# Redesigning a nanobody against a Sel1 repeat-containing protein

The target is a Sel1 repeat-containing protein from Brucellaceae.

Target sequence: MVQSQSLLQRDKPATQDRILLELGLKYAIGRDCEIDVVEAHKWLNIAAIRGNQKAARMRNQVAATMSKSELAAALRGARDWMNAH

Starting nanobody, numbered sequentially along the chain: QVQLVETGGGLVQAGGSLRLSCVASGGNFIPLTAGWFRQAPGKERDFVAGIFVADGVTYYQDSVKGRFTISRDNAKNTVYLQMNSLKPEDTAVYYCKALGSNLANPNLWVIVWGRGTLVTVSS

Predicted complex (target, then binder):
């Protein structure tokens, strides 16, 4: 269940940035979901591109655990999300 | 083979405190994230607290905010859960879980669970 994603479309930019970091953390820790490094990297990367330096460091750490295909999927997901939002 | 070992569980009166420890051993394990989960009798395993080990960013289940604190000591490869103001409903087996790299290979990661430590809070 991914209830947090529906909130991203309604929130102000600063609140959206905090939610992006929290989504990345959720998937990296496995809170109420299975751990998913592709989703974790995607959301941390979006937060990092928007200026969150802590998210950038976490994204790089998550990336170090990922295969090339996982990383490609995460990068595509982040690009698709940012283009639609 | 990486193993996580929880210690610090036991019997405590309501209002008391316990500190749980989770130590990683058995190889080159560089933790990325760690978390505490708990399972009460007859219930599913629930998230309690989590931490990004390098940066210290934390997240807590609402029912434990202000009472429980997750922390780490990277030099000891240990993650802690300080539990204060304990209530009978905190009674559960507490499990440590970690995501990290088990080698210097940047494309290899593992998820590891501990065996759990029992916390009993009596009224």
């Amino acid at each position: 269940m991914v209830q947090s994603q529906s909130l991203l479309q309604r929130d102000k930019p600063a609140t959206q940035d905090r939610i992006l970091l929290e989504l990345g953390l959720k998937y990296a820790i496995g809170r109420d979901c299975e751990i998913d490094v592709v989703e974790a990297h995607k959301w941390l990367n979006i937060a990092a591109i928007r200026g969150n330096q802590k998210a950038a460091r976490m994204r790089n750490q998550v990336a170090a655990t990922m295969s090339k295909s996982e990383l490609a999927a995460a990068l595509r997901g982040a690009r698709d999300w940012m283009n639609a939002h | 083979q990486v193993q996580l070992v929880e210690t610090g569980g036991g019997l405590v009166q309501a209002g008391g405190s316990l500190r749980l420890s989770c130590v990683a051993s058995g190889g080159n394990f560089i933790p990325l994230t760690a978390g505490w989960f708990r399972q009460a009798p007859g219930k599913e395993r629930d998230f309690v607290a989590g931490i990004f080990v390098a940066d210290g960013v934390t997240y807590y289940q609402d029912s434990v905010k202000g009472r429980f604190t997750i922390s780490r000591d990277n030099a000891k490869n240990t993650v802690y859960l300080q539990m204060n103001s304990l209530k009978p409903e905190d009674t559960a087996v507490y499990y440590c879980k970690a995501l990290g790299s088990n080698l210097a290979n940047p494309n290899l990661w593992v998820i590891v669970w501990g065996r759990g430590t029992l916390v009993t809070v009596s009224s």

All structures and effects described here are computed, not measured by experiment.

## 1. F52→L

Binder F52, in CDR2, rests against target L25, A28, M58 and V62. One would expect the F52→L variant to bind more weakly than the starting template, which is kept. No reliable binding pose emerges. Leucine probably fills this hydrophobic patch less well than a broad aromatic ring.

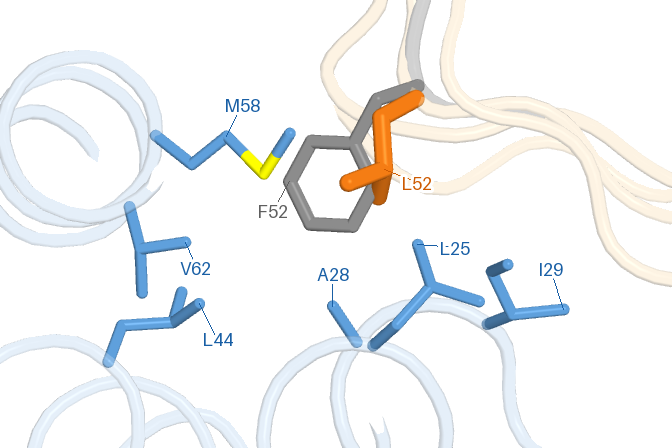
F52→L near target L25, A28, M58 and V62, with the old side chain gray, the new one orange and target residues blue. The close-ups each come from a single predicted structure, whose polar contacts are dashed; the text follows the consensus of the predictions, so the two can differ.

## 2. Y59→V and K97→S

Binder Y59 in CDR2 touches target L25 and R31, and K97 in CDR3 touches target I35. In this variant, predicted binding is about as strong as in the template, which stays. V59 retains only target L25, S97 has no steady partner, and binder W109 leaves target I35 and V37. These contacts appear dispensable here.

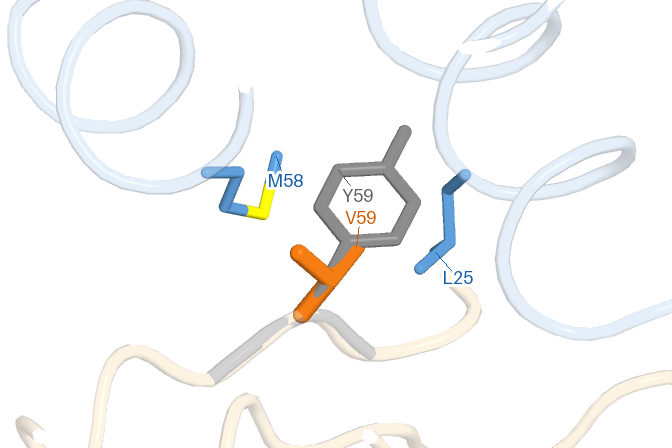
Y59→V beside target L25 and M58.

## 3. P106→M

Binder P106, in CDR3, makes no lasting contact. Grafting P106→M onto the template leaves its modelled grip about the same, and the substitution is not kept. Methionine finds no partner either, which may explain the result, although binder V57, Y59 and W109 shed some packing.

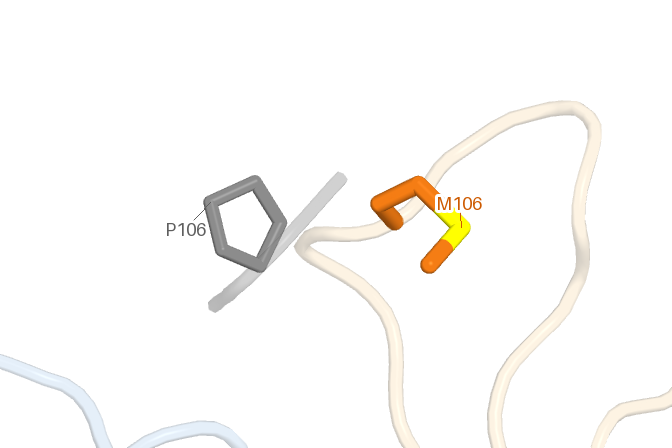
P106→M, with no target residue close enough to draw.

## 4. T33→H, G50→L and V57→A

Binder T33 in CDR1 sits against target A28 and hydrogen-bonds to its backbone. In CDR2, G50 grazes target I29, and V57 meets target K54 and M58. The variant is predicted to lose affinity and is dropped. Its placement is uncertain. Bulk at 33 and 50 may crowd the target, but no single substitution can be blamed.

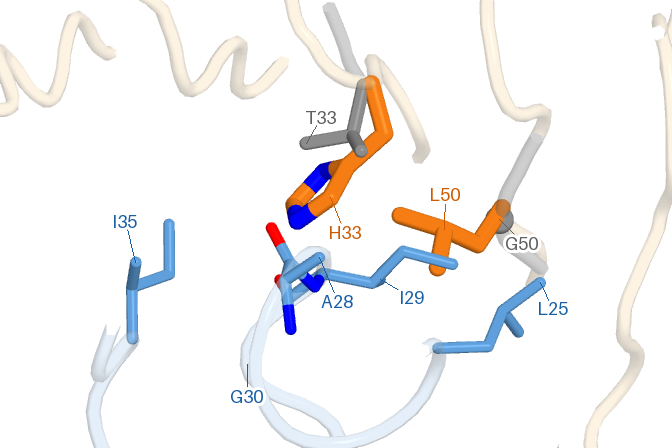
T33→H and G50→L near target A28, I29 and G30.

## 5. K97→Y

Binder K97 lies against target I35. One would expect the K97→Y variant to bind more weakly than the template, so lysine stays. There is no dependable pose. Since serine is tolerated in variant 2, the bulky ring is a likelier cause than the lost charge.

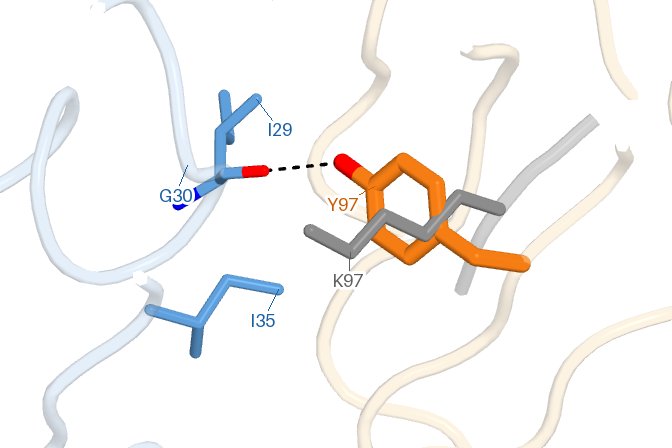
K97→Y near target I29, G30 and I35.

## 6. N107→G and W109→R

In CDR3, binder N107 brushes target T65, while W109 covers target I35, V37 and T65. In this variant, the computed bond with the target is much stronger, and it becomes the template.

R109 keeps target V37 and T65, hydrogen-bonds to the T65 backbone and forms a salt bridge with target E70. G107 skims target A64 to M66, and framework F37 gains target G30. Arginine plausibly suits this site because its stem packs while its charged tip reaches polar partners, though glycine may share the credit.

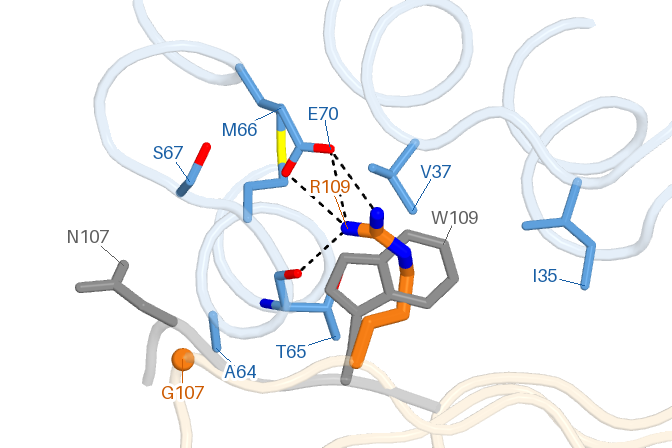
W109→R and N107→G near target V37, A64, T65 and E70.

## 7. L99→P and G107→R

In CDR3, binder L99 contacts target I35, and G107 lightly touches target A64 to M66. Grafting this pair onto the template is predicted to loosen its grip greatly, so neither is kept. P99 still touches I35 and adds target I29, R107 grazes target S67, and binder F37 and K97 lose packing. The contacts hardly explain so large a loss; adding proline and removing glycine may strain the loop.

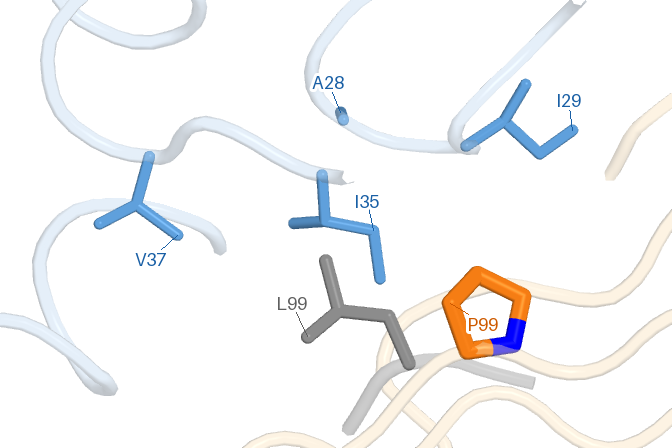
L99→P near target A28, I29, I35 and V37.

## 8. L99→W and R109→T

Binder L99 touches target I35, and R109 holds target V37, T65 and E70. The variant loses much of its predicted affinity and is discarded. It cannot be placed with confidence. Threonine cannot form the salt bridge, and tryptophan may be too large at 99; either could be responsible.

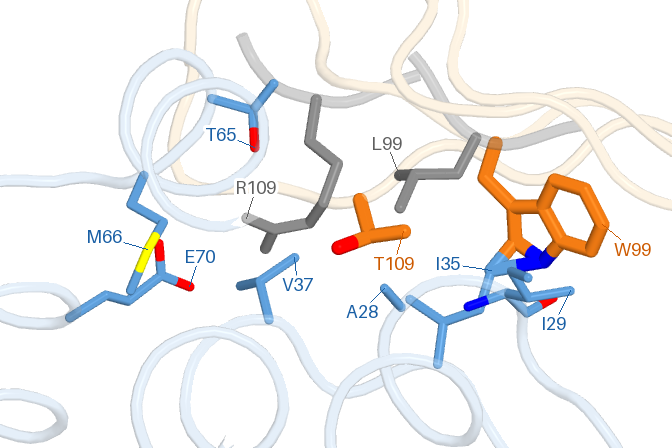
L99→W and R109→T near target I35, V37, T65 and E70.

## 9. Y59→W and K97→R

Binder Y59 contacts target L25 and R31, hydrogen-bonding to the latter. K97 touches target I35 and bonds to the target's I29 backbone. One would expect this variant to bind more weakly than the template, which stands. R97 preserves lysine's contacts, while W59 adds packing against target E22 but lacks the R31 hydrogen bond. That loss may matter, though variant 2 tolerates valine here, so the cause is unclear.

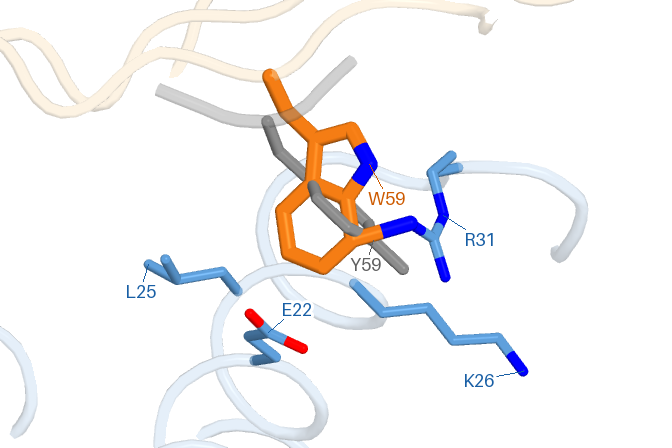
Y59→W beside target E22, L25, K26 and R31.

## 10. A34→V

Binder A34, in CDR1, only just reaches target I29. In the A34→V variant, modelled binding is stronger, making it the new template. Valine itself has no steady contact. Elsewhere, binder L99 gains target V37 and binder G107 forms a backbone-to-backbone hydrogen bond with target A64, while Y59 loses target L25 and K97 its bond to target I29. The benefit is probably indirect, perhaps through a shift in CDR3.

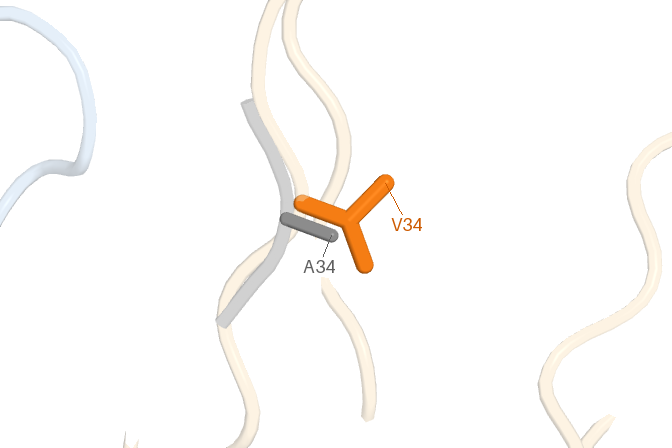
A34→V, with no target residue within drawing range.

## 11. T33→A, D55→E and P106→R

Binder T33 contacts target A28 and I29, bonding to the A28 backbone. D55 in CDR2 forms a salt bridge with target R57 and a hydrogen bond with target Q61, and P106 grazes target A64. Grafting these substitutions onto the template improves its predicted grip, and all are carried forward.

E55 keeps the salt bridge and lies along target K54, R57 and M58. A33 retains packing with target A28, and R106 has no steady partner. Binder K97 regains its backbone bond, while Y59 loses its hydrogen bond. Glutamate's extra reach may help, but its effect is not isolated.

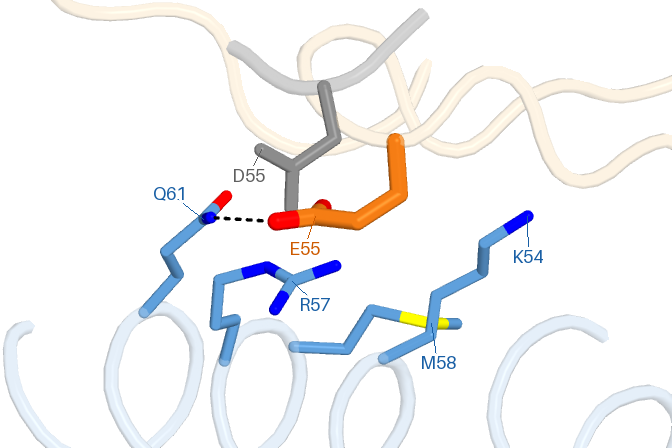
D55→E beside target K54, R57, M58 and Q61.

## 12. I51→E, Y59→P and I111→M

In CDR2, binder I51 brushes target L25 and Y59 meets target E22 and R31; I111 in CDR3 touches target I35. The variant is expected to lose affinity and is set aside. E51 grazes target I29, P59 shifts to target L25 and I29, and M111 keeps I35. Binder A33, V57 and K97 lose contacts. Proline, or a charge at the usually buried position 51, may distort CDR2.

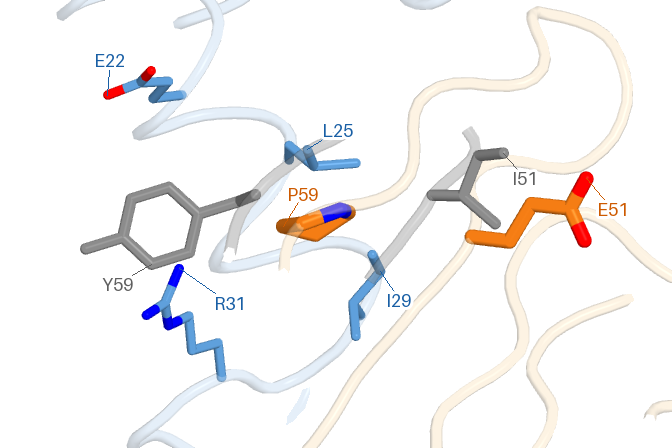
Y59→P and I51→E near target E22, L25, I29 and R31.

## 13. G56→A and G100→L

Binder G56 in CDR2 has no stable contact, and G100 in CDR3 skims target T65. One would expect this variant to bind more tightly, and it becomes the template. Neither new side chain steadily touches the target. Binder F47 gains target I29 and R106 gains target A64, while losses include the salt bridge of binder E55. The contacts do not clearly explain the gain; replacing glycines may stiffen the loops.

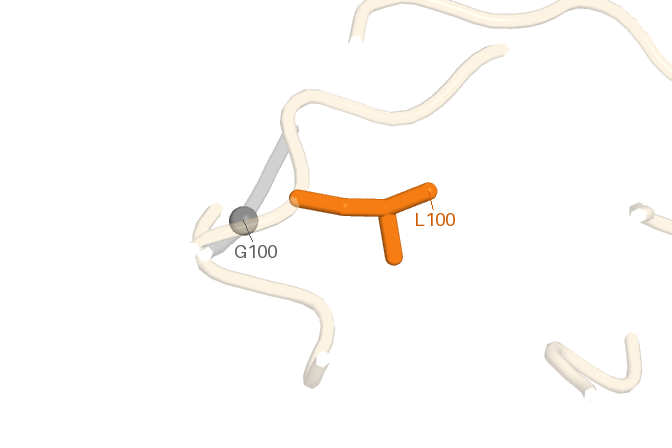
G100→L, with no target residue near enough to show.

## 14. A33→F and T58→Y

Binder A33 sits against target A28, and T58 in CDR2 brushes target L25. In this variant, predicted binding is far weaker than in the template, which is retained. F33 moves to target I29, and Y58 makes a backbone hydrogen bond to target K54. Despite further new backbone bonds, binder F52 loses target V62 and E55 loses target M58. The ring at 33 may displace CDR2, though Y58 could contribute.

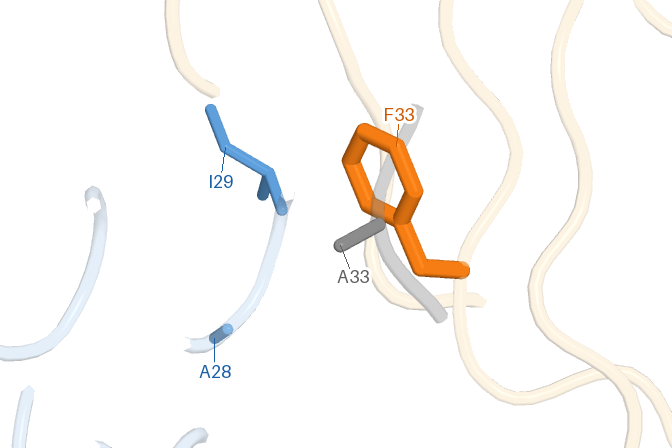
A33→F beside target A28 and I29.

## 15. G50→Q, E55→D and S101→I

Binder G50 grazes target I29, E55 touches target M58 and hydrogen-bonds to target Q61, and S101 in CDR3 skims target T65. Grafting this set onto the template sharply loosens its computed grip, so it is rejected. No trustworthy pose results. Aspartate serves at 55 in earlier templates, so crowding at 50, as suspected in variant 4, or at 101 seems likelier.

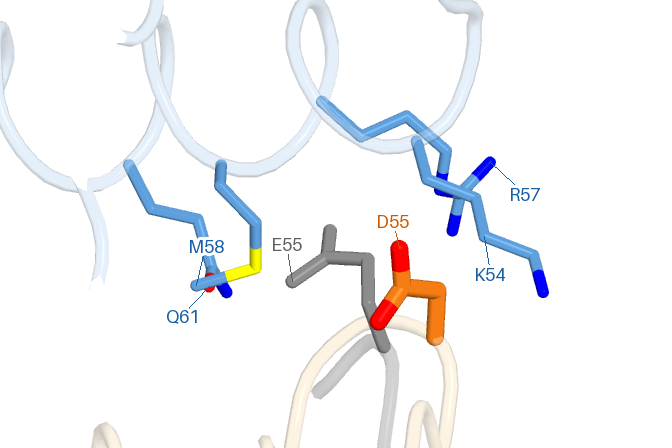
E55→D beside target K54, R57, M58 and Q61.

## 16. F52→M and R109→L

Binder F52 spans target L25, A28, M58, Q61 and V62, while R109 engages target V37, T65 and E70. The variant is predicted to lose a great deal of affinity and is not kept. Its pose is unresolved. Losing the aromatic ring, the salt bridge or both probably accounts for this.

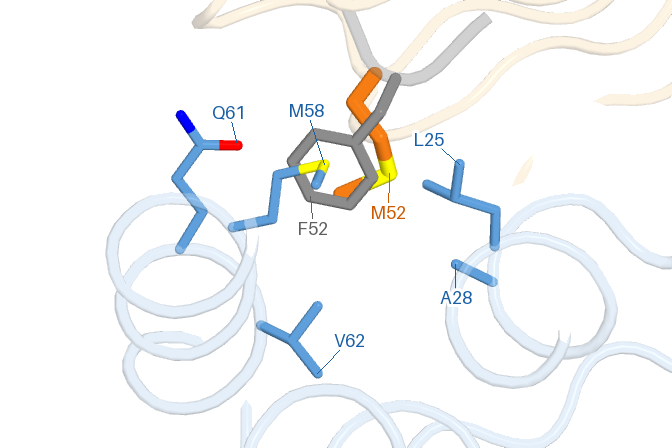
F52→M among target L25, A28, M58, Q61 and V62.

## What this target wants from a binder

The best design is variant 13, predicted to bind far more tightly than the start, with a confidently modelled interface. It carries T33→A, A34→V, D55→E, G56→A, G100→L, P106→R, N107→G and W109→R.

Final sequence: QVQLVETGGGLVQAGGSLRLSCVASGGNFIPLAVGWFRQAPGKERDFVAGIFVAEAVTYYQDSVKGRFTISRDNAKNTVYLQMNSLKPEDTAVYYCKALLSNLANRGLRVIVWGRGTLVTVSS

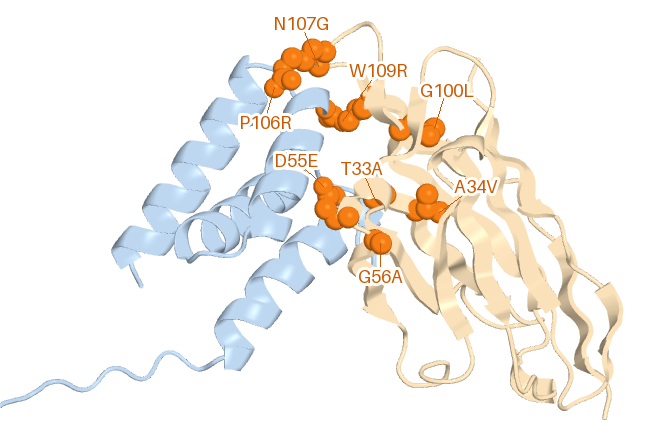
The final complex, with the target pale blue, the binder pale orange and side chains that differ from the start as orange spheres.

The predictions favor phenylalanine at binder position 52, against the hydrophobic patch on the target's helices, and arginine at 109, reaching target T65 and E70. Around these, binder K97, L99 and I111 lay aliphatic chains against target I35, while F47 and Y59 set rings against target R31. Glycine at 107 offers its backbone to target A64, and glutamate at 55 reaches target M58 and Q61. Substitutions without direct contacts are favored too: V34, and A56 together with L100.

The predictions disfavor leucine at 52 and tyrosine at 97. Less certainly, because these come with other substitutions, they argue against bulk at 33 or 50, proline at 59 or 99, and replacing R109 with an uncharged residue.